Designing a small helical binder for a Marinifilum fragile protein

The target is a DUF4932 domain-containing protein from Marinifilum fragile, possibly represented here by just one domain.

Target sequence: MPGNLWIDELYKALERYSSNRSKYPTLNDFMPEIIRIQNKLSADELLSEFKSNCPKIIRTSLKQGTNNVSTSLKEIIVEYDKPMASYGISDKGKQPKMDLEWQNKERTILCIRVELEPNTKYLLDFRSVFNEDKEGFPLLESFELDFTTGE

The site combines a largely nonpolar helical surface, including target L10, L14, Y17, L27, L46 and F50, with a charged and aromatic stretch from R127 to S142. The binder is a 65-residue, three-helix protein.

Starting binder: MNYRRIIRQAKKIVIQVLGGEPVDLDEDEEDDEEIYEKLFELEDELGEERVMESIIIAVILLKLL

Folding the sequences together gives this model.
């Protein structure tokens, strides 16, 4: 295919990253290789640009790690710093019976309607891949909203 | 190529490289659900952090190339 030579360079770089986990435990450890391979200092600028575009969860109505949450609580609100195209909670840990809906048309305020059981530890794991803005920028890190209900 | 297409291509490339499954890089309107399923499987195998960082590497390299 014409124009696919750059894909081969990308494949080689990813393979090197993925097969050398002990040498490159994080992306920051691999960045010098990207800079060296591309002979371009702009790779650091692109990394910063990517990170600066990623959405963030800036507020939740229920604080991470809260104990003795009332089983009468019916809603948990999650606010993002920018408009989102998608949301998602992984099956990591126990989830309550829940229904999710954007509370505003801009899609920055997510309402999670819940039915909570007593004396139960829950985890709402907002997985990065499922939480993307309109351009596909994900959360950089999963946001784990853990809490425990009271009696 | 705008970021939306670049990020989508990066996901496909990561799936191919880390998962060993071919994907069609030229498909523009492909069902995102299939991409999500494959990424989810990779995250369960390799960890969320490793997969996300691979996506970022792919995005950076696509922008440079």
């Amino acid at each position: 295919m014409p124009g696919n030579l750059w894909i081969d360079e990308l494949y080689k770089a990813l393979e090197r990253y993925s097969s050398n986990r002990s040498k490159y435990p994080t992306l920051n450890d691999f960045m010098p290789e990207i800079i060296r391979i591309q002979n371009k200092l702009s790779a650091d600028e692109l990394l910063s640009e990517f990170k600066s575009n990623c959405p963030k969860i800036i507020r939740t109505s229920l604080k991470q790690g809260t104990n003795n949450v009332s089983t009468s609580l019916k809603e948990i609100i999650v606010e993002y710093d920018k408009p989102m195209a998608s949301y998602g909670i992984s099956d990591k840990g126990k989830q309550p019976k829940m229904d999710l809906e954007w509370q505003n048309k801009e899609r920055t305020i997510l309402c999670i309607r819940v039915e909570l059981e007593p004396n139960t530890k829950y985890l709402l794991d907002f997985r990065s891949v499922f939480n993307e803005d309109k351009e596909g920028f994900p959360l950089l890190e999963s946001f784990e909203l853990d809490f425990t209900t009271g009696e | 190529m705008n970021y939306r297409r670049i990020i989508r291509q990066a996901k496909k490339i990561v799936i191919q490289v880390l998962g060993g499954e071919p994907v069609d890089l030229d498909e523009d309107e492909e069902d995102d659900e299939e991409i999500y399923e494959k990424l989810f499987e990779l995250e369960d195998e390799l960890g969320e952090e490793r997969v996300m960082e691979s996506i970022i590497i792919a995005v950076i390299l696509l922008k440079l190339l």

All structures and outcomes here are computed, and none is measured. Each mutant is built from, and compared with, the best design so far, called the current lead.

1. Problem: What does D44E+L65Q do to the starting binder?

Solution: The pair is predicted to be advantageous and becomes the current lead. In helix 2, E44 keeps the salt bridge that D44 makes with target R127, using a longer side chain. At the binder's tip, Q65 gives up leucine's steady contact with target W6. Either replacement could supply the gain.

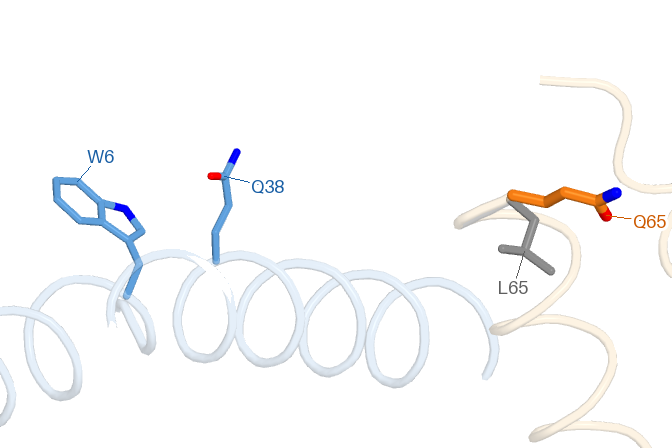
L65Q near target W6 and Q38, with the old side chain gray, the new one orange and target residues blue. The close-ups each come from a single predicted structure, whose polar contacts are dashed; only those that persist from model to model count as bonds in the text.

2. Problem: How does Y36K+E53N fare?

Solution: It comes out ahead in the prediction and is carried forward. In helix 2, K36 stays against target F130 and trades tyrosine's hydrogen bond to target E132 for one to S86. In helix 3, N53 hydrogen-bonds to target Y17 and touches L27, where E53 has no steady contact in the preceding lead.

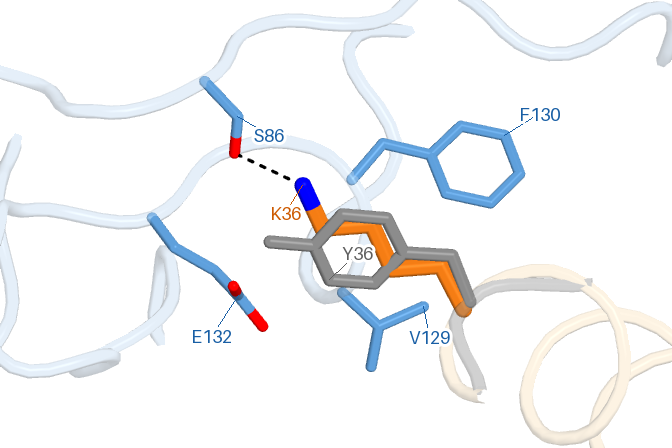
Y36K near target S86, F130 and E132, with the old binder laid onto the new pose.

3. Problem: What follows from L46W+S54F?

Solution: This is a poorer predicted binder, so the lead stands. W46, in helix 2, only grazes target S18 and loses leucine's backbone hydrogen bond to R21. F54, in helix 3, lies against target Y17 and S18, exceeding serine's faint contact, but binder R50 loses its packing with Y17. The added rings may crowd this patch.

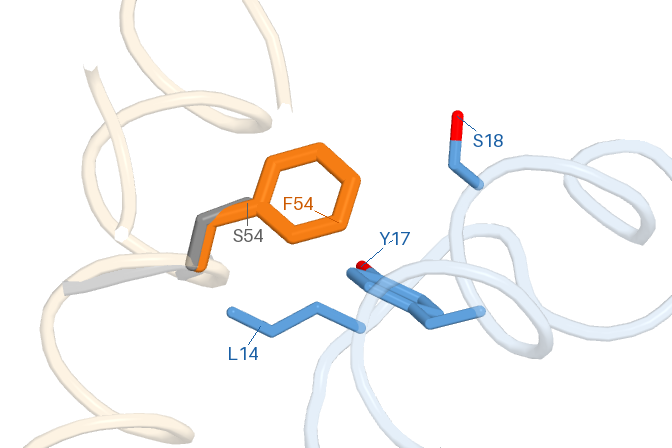
S54F beside target L14, Y17 and S18.

4. Problem: What is the effect of F40Q+R50K?

Solution: The calculation disfavors it, and it is dropped. In helix 2, F40 spans target S90, R127 and F130, while Q40 reaches only F130. In helix 3, K50 exchanges arginine's hydrogen bonds with target Y17 and Y24 for one to the S18 backbone. Losing the broad ring at 40 is one plausible cost.

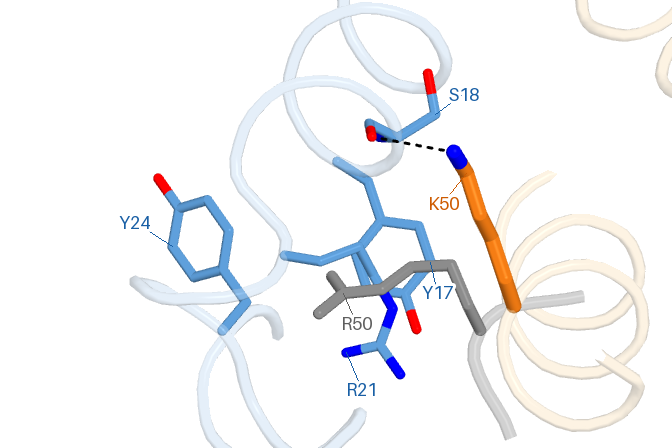
R50K among target Y17, S18, R21 and Y24.

5. Problem: How does R50Y+L62V compare?

Solution: It is predicted to be tolerated, with no clear gain, so the lead stays. Neither new helix 3 residue holds a steady contact: R50's hydrogen bonds disappear, as does L62's contact with target L10. Relief from placing arginine beside the like-charged target R21 may offset these losses.

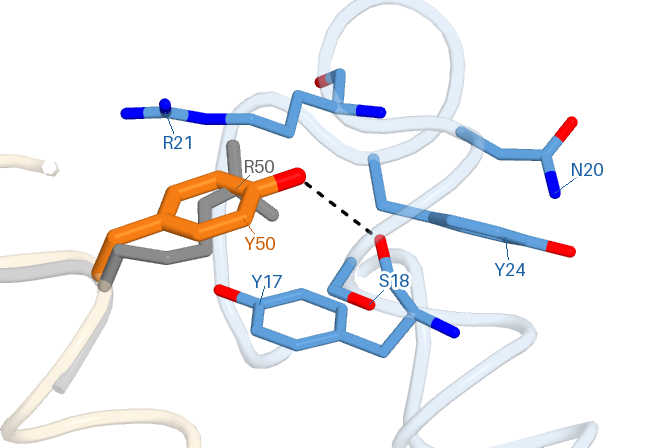
R50Y near target Y17, S18, R21 and Y24.

6. Problem: What happens with E43I+N53P?

Solution: The mutant falls behind in the prediction and is set aside. I43, in helix 2, touches target V129 and F130 but cannot keep glutamate's salt bridge to R127. P53 still touches target Y17, without asparagine's hydrogen bond or L27 contact. Proline also tends to strain helices, so either replacement could be costly.

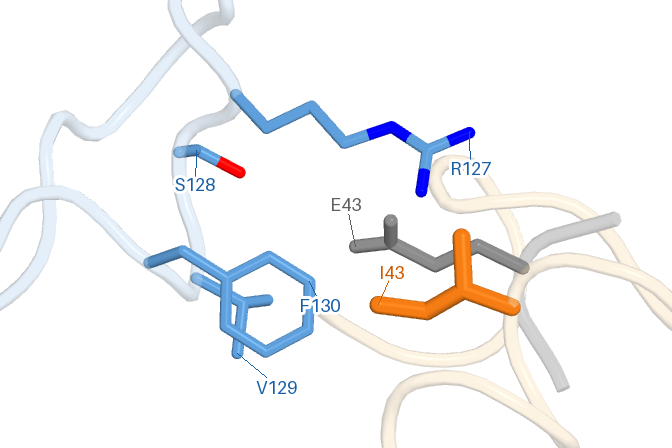
E43I beside target R127, V129 and F130.

7. Problem: What does N53E do alone?

Solution: The prediction is essentially unchanged, and N53 is retained. Glutamate now hydrogen-bonds to target Y17 and touches L27, just as asparagine does. Since undoing E53N costs little, Y36K probably supplies most of the gain in mutant 2.

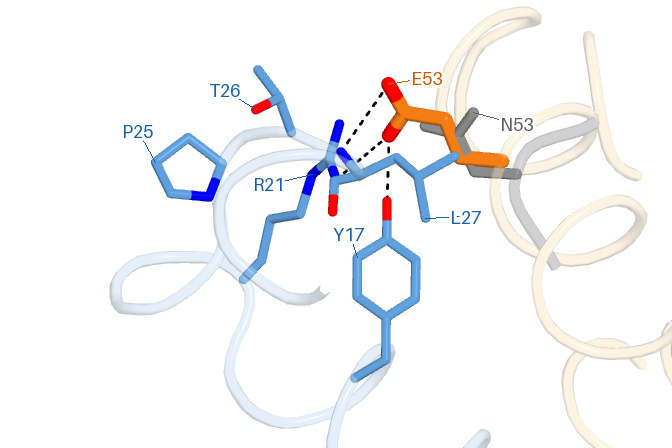
N53E near target Y17 and L27.

8. Problem: Where does N53V+I56R leave the design?

Solution: It is predicted to be severely damaging and is discarded. No reliable binding arrangement emerges, so its contacts are unknown. Valine cannot make N53's side-chain hydrogen bond to target Y17, and arginine brings charge to a helix 3 position that rests against target L27 and F50. Burying that charge is a likely difficulty.

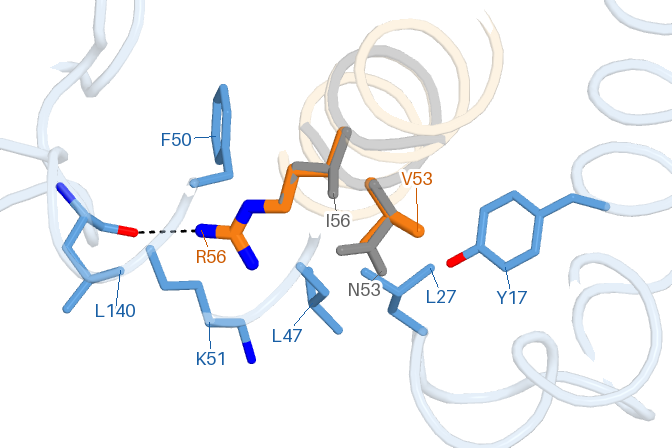
I56R and N53V near target Y17, L27 and F50.

9. Problem: What comes of L64T?

Solution: The calculation favors it, making it the current lead. At the end of helix 3, leucine touches target Q38, A43 and L46, while threonine keeps only Q38. Meanwhile binder L61 gains target I37, and binder L18 gains S18. The smaller residue may let its surroundings settle more snugly.

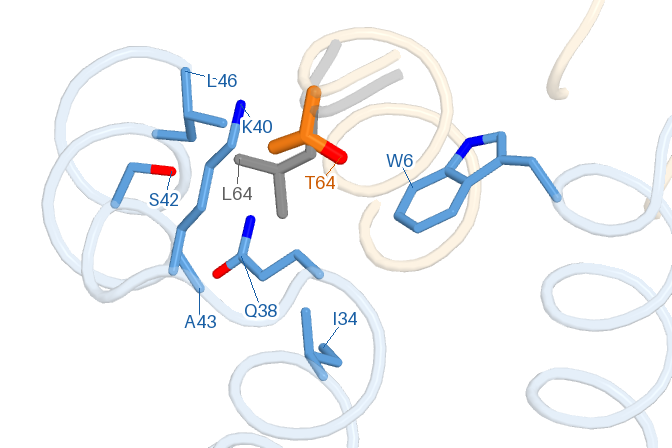
L64T near target Q38, A43 and L46.

10. Problem: What is the outcome of L18Y+V59I?

Solution: This is a far poorer predicted binder and is abandoned. In the lead, L18 of helix 1 meets target S18, and V59 of helix 3 meets F50. Both replacements add bulk and might disturb that fit, but the mutant's placement is too uncertain to show how.

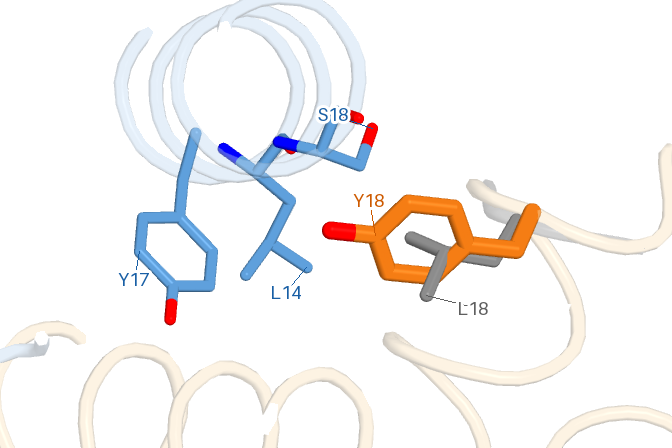
L18Y near target L14, Y17 and S18, with the mutant laid onto the earlier design's pose.

11. Problem: How does K11N+K63L perform?

Solution: It comes out behind in the prediction, leaving the lead in place. In helix 1, the shorter, neutral N11 only brushes target E132, losing lysine's salt bridge. In helix 3, L63 touches target L46 as K63 does. The missing charge pair is the more visible cost, though it is not tested alone.

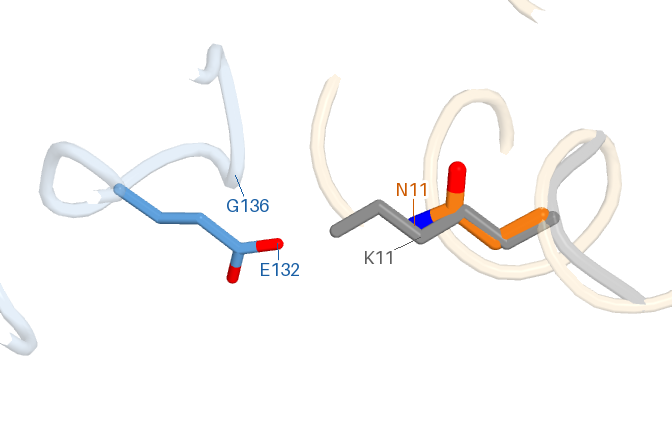
K11N near target E132 and G136.

12. Problem: What results from L46F+M52F?

Solution: The pair is strongly disfavored by the calculation and is not kept. F46 has no steady contact and loses the backbone hydrogen bond to target R21. F52, in helix 3, adds target L140 to methionine's contact with P138. However, binder Y3, V17 and L18 all lose contacts, suggesting that the extra bulk unsettles helix 1.

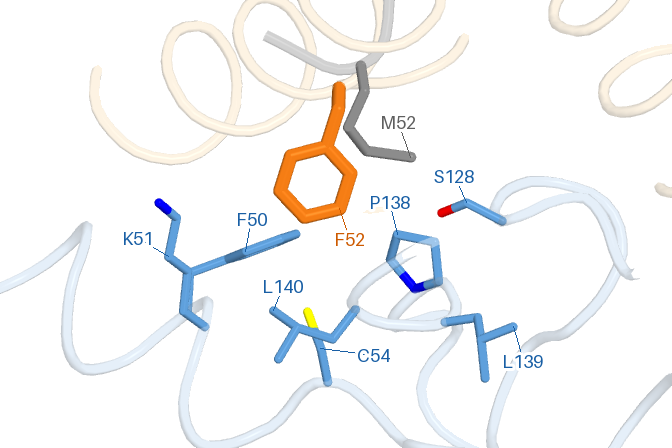
M52F near target F50, P138 and L140.

13. Problem: What does the charge reversal E49K do?

Solution: It is predicted to be neutral, and the lead is unchanged. Neither side chain at this helix 3 position contacts the target steadily in this comparison, which probably explains the indifference.

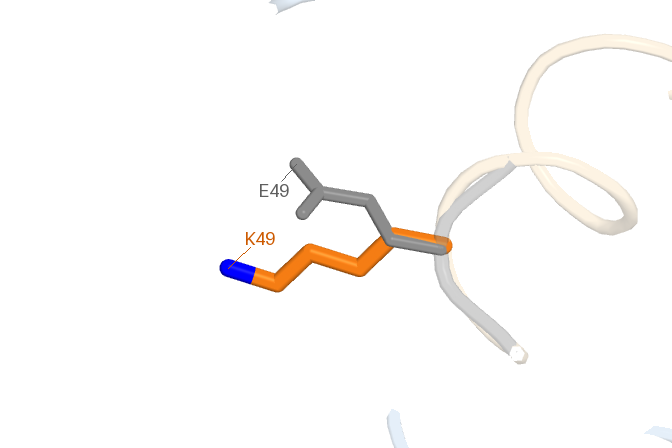
E49K, with no target residue close enough to be drawn.

14. Problem: How does F40Y+R50L turn out?

Solution: It is a better predicted binder and takes over as the current lead. Y40 preserves the ring's contacts with target S90, R127 and F130 and adds a hydrogen bond to D91. L50 lies against target Y17, S18 and R21, shedding arginine's hydrogen bonds along with its like-charge clash with R21. Both changes make chemical sense, but their shares are unknown.

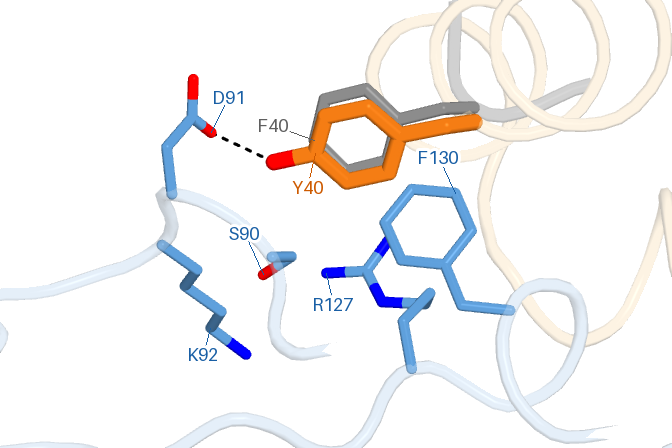
F40Y among target S90, D91, R127 and F130.

15. Problem: What is the verdict on I7Y+T64Q?

Solution: It comes out far behind in the prediction and is dropped. In helix 1, Y7 leaves isoleucine's contacts with target F50 and F137, keeping G136 and meeting E132 and P138. Q64 adds hydrogen bonds to target Q38 and S42 and touches A43 and L46, as the earlier leucine does. These additions may not repay the lost nonpolar fit at 7, or a longer residue at 64 may itself be unhelpful.

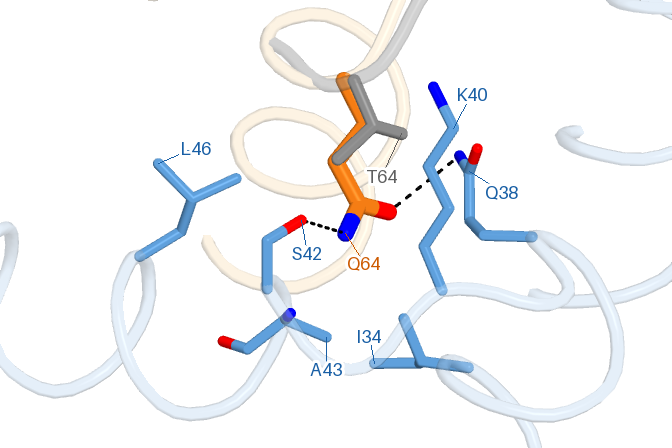
T64Q near target Q38, S42, A43 and L46.

16. Problem: What does L50D+I56W bring?

Solution: The calculation heavily disfavors it, so the lead holds. D50 forms a salt bridge with target R21 but loses leucine's contacts with Y17 and S18. W56 extends beyond target L27 and F50 to L47 and K51, while binder E44 loses its salt bridge to R127. The large ring may wedge the surfaces out of alignment, though aspartate could contribute.

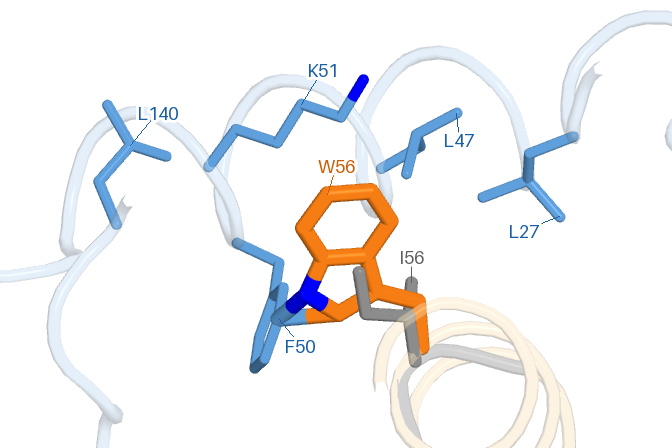
I56W among target L27, L47, F50 and K51.

17. Problem: What happens to the design with Y3E+V14W?

Solution: The pair is predicted to be highly damaging and is discarded. In helix 1, E3 loses tyrosine's hydrogen bond to target E49 and its contact with F137, ending up beside the acidic E135. W14, like valine, only grazes target L14. The binder shifts, and its I13 and Q16 lose target Y11, suggesting that helix 1 is displaced.

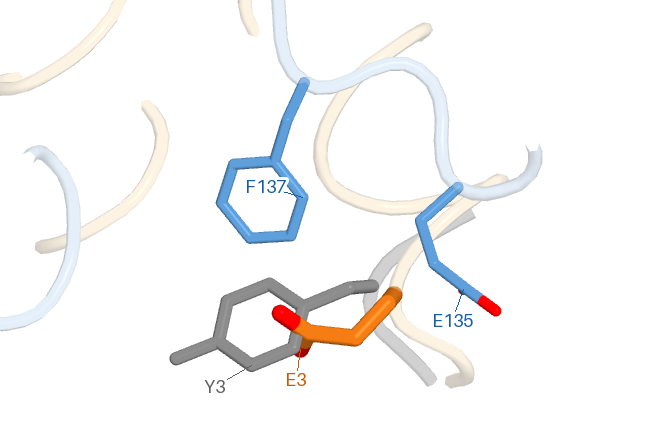
Y3E near target E135 and F137, with the old binder laid onto the new pose.

18. Problem: How does I56M+L61Q measure up?

Solution: It is a poorer predicted binder and is not adopted. M56 keeps target L27 and F50 and also reaches L47, K51 and L140. Further along helix 3, Q61 keeps target L10 but loses I34 and I37, and binder I57 also loses I34. A polar amide probably suits this oily patch less well than leucine, although methionine may share the blame.

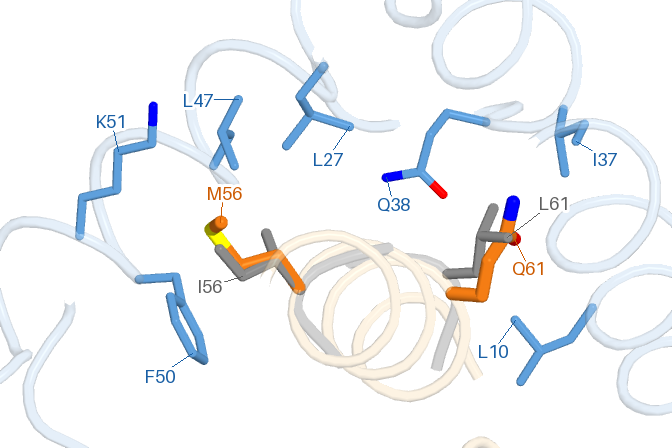
I56M and L61Q near target L10, L27, I37 and F50.

The best design overall is mutant 14, carrying Y36K+F40Y+D44E+R50L+E53N+L64T+L65Q. It is a far better predicted binder than the start, and its interface is modelled with confidence.

Final binder: MNYRRIIRQAKKIVIQVLGGEPVDLDEDEEDDEEIKEKLYELEEELGEELVMNSIIIAVILLKTQ

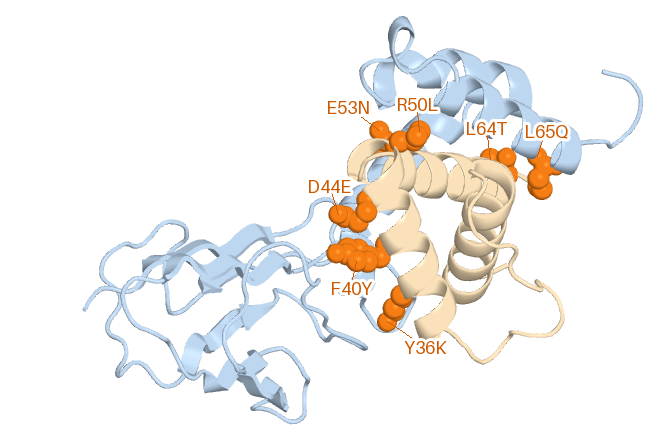
The final complex, with the target pale blue, the binder pale orange and side chains that differ from the start as orange spheres.

For this target, the predictions favor aliphatic side chains along helix 3. Binder I56, I57, V59, I60 and L61 cover the surface around target L27, I34, L46 and F50. Leucine at 50 and asparagine or glutamate at 53 suit target Y17, and the small threonine is preferred to leucine at 64.

On helix 2, they favor lysine at 36 near target S86 and E132, tyrosine at 40 reaching D91, and acids at 43 and 44, which join binder E48 around target R127. On helix 1, they favor keeping Y3 and I7 against target F137, and K11 paired with E132.

The changes to avoid appear to be extra bulk in fitted positions, charged or polar groups at 56 and 61, proline within helix 3, and loss of the charge pairs at 11 and 43. Most of these lessons come from paired replacements and remain inferences. Extra contacts alone do not ensure better predicted binding.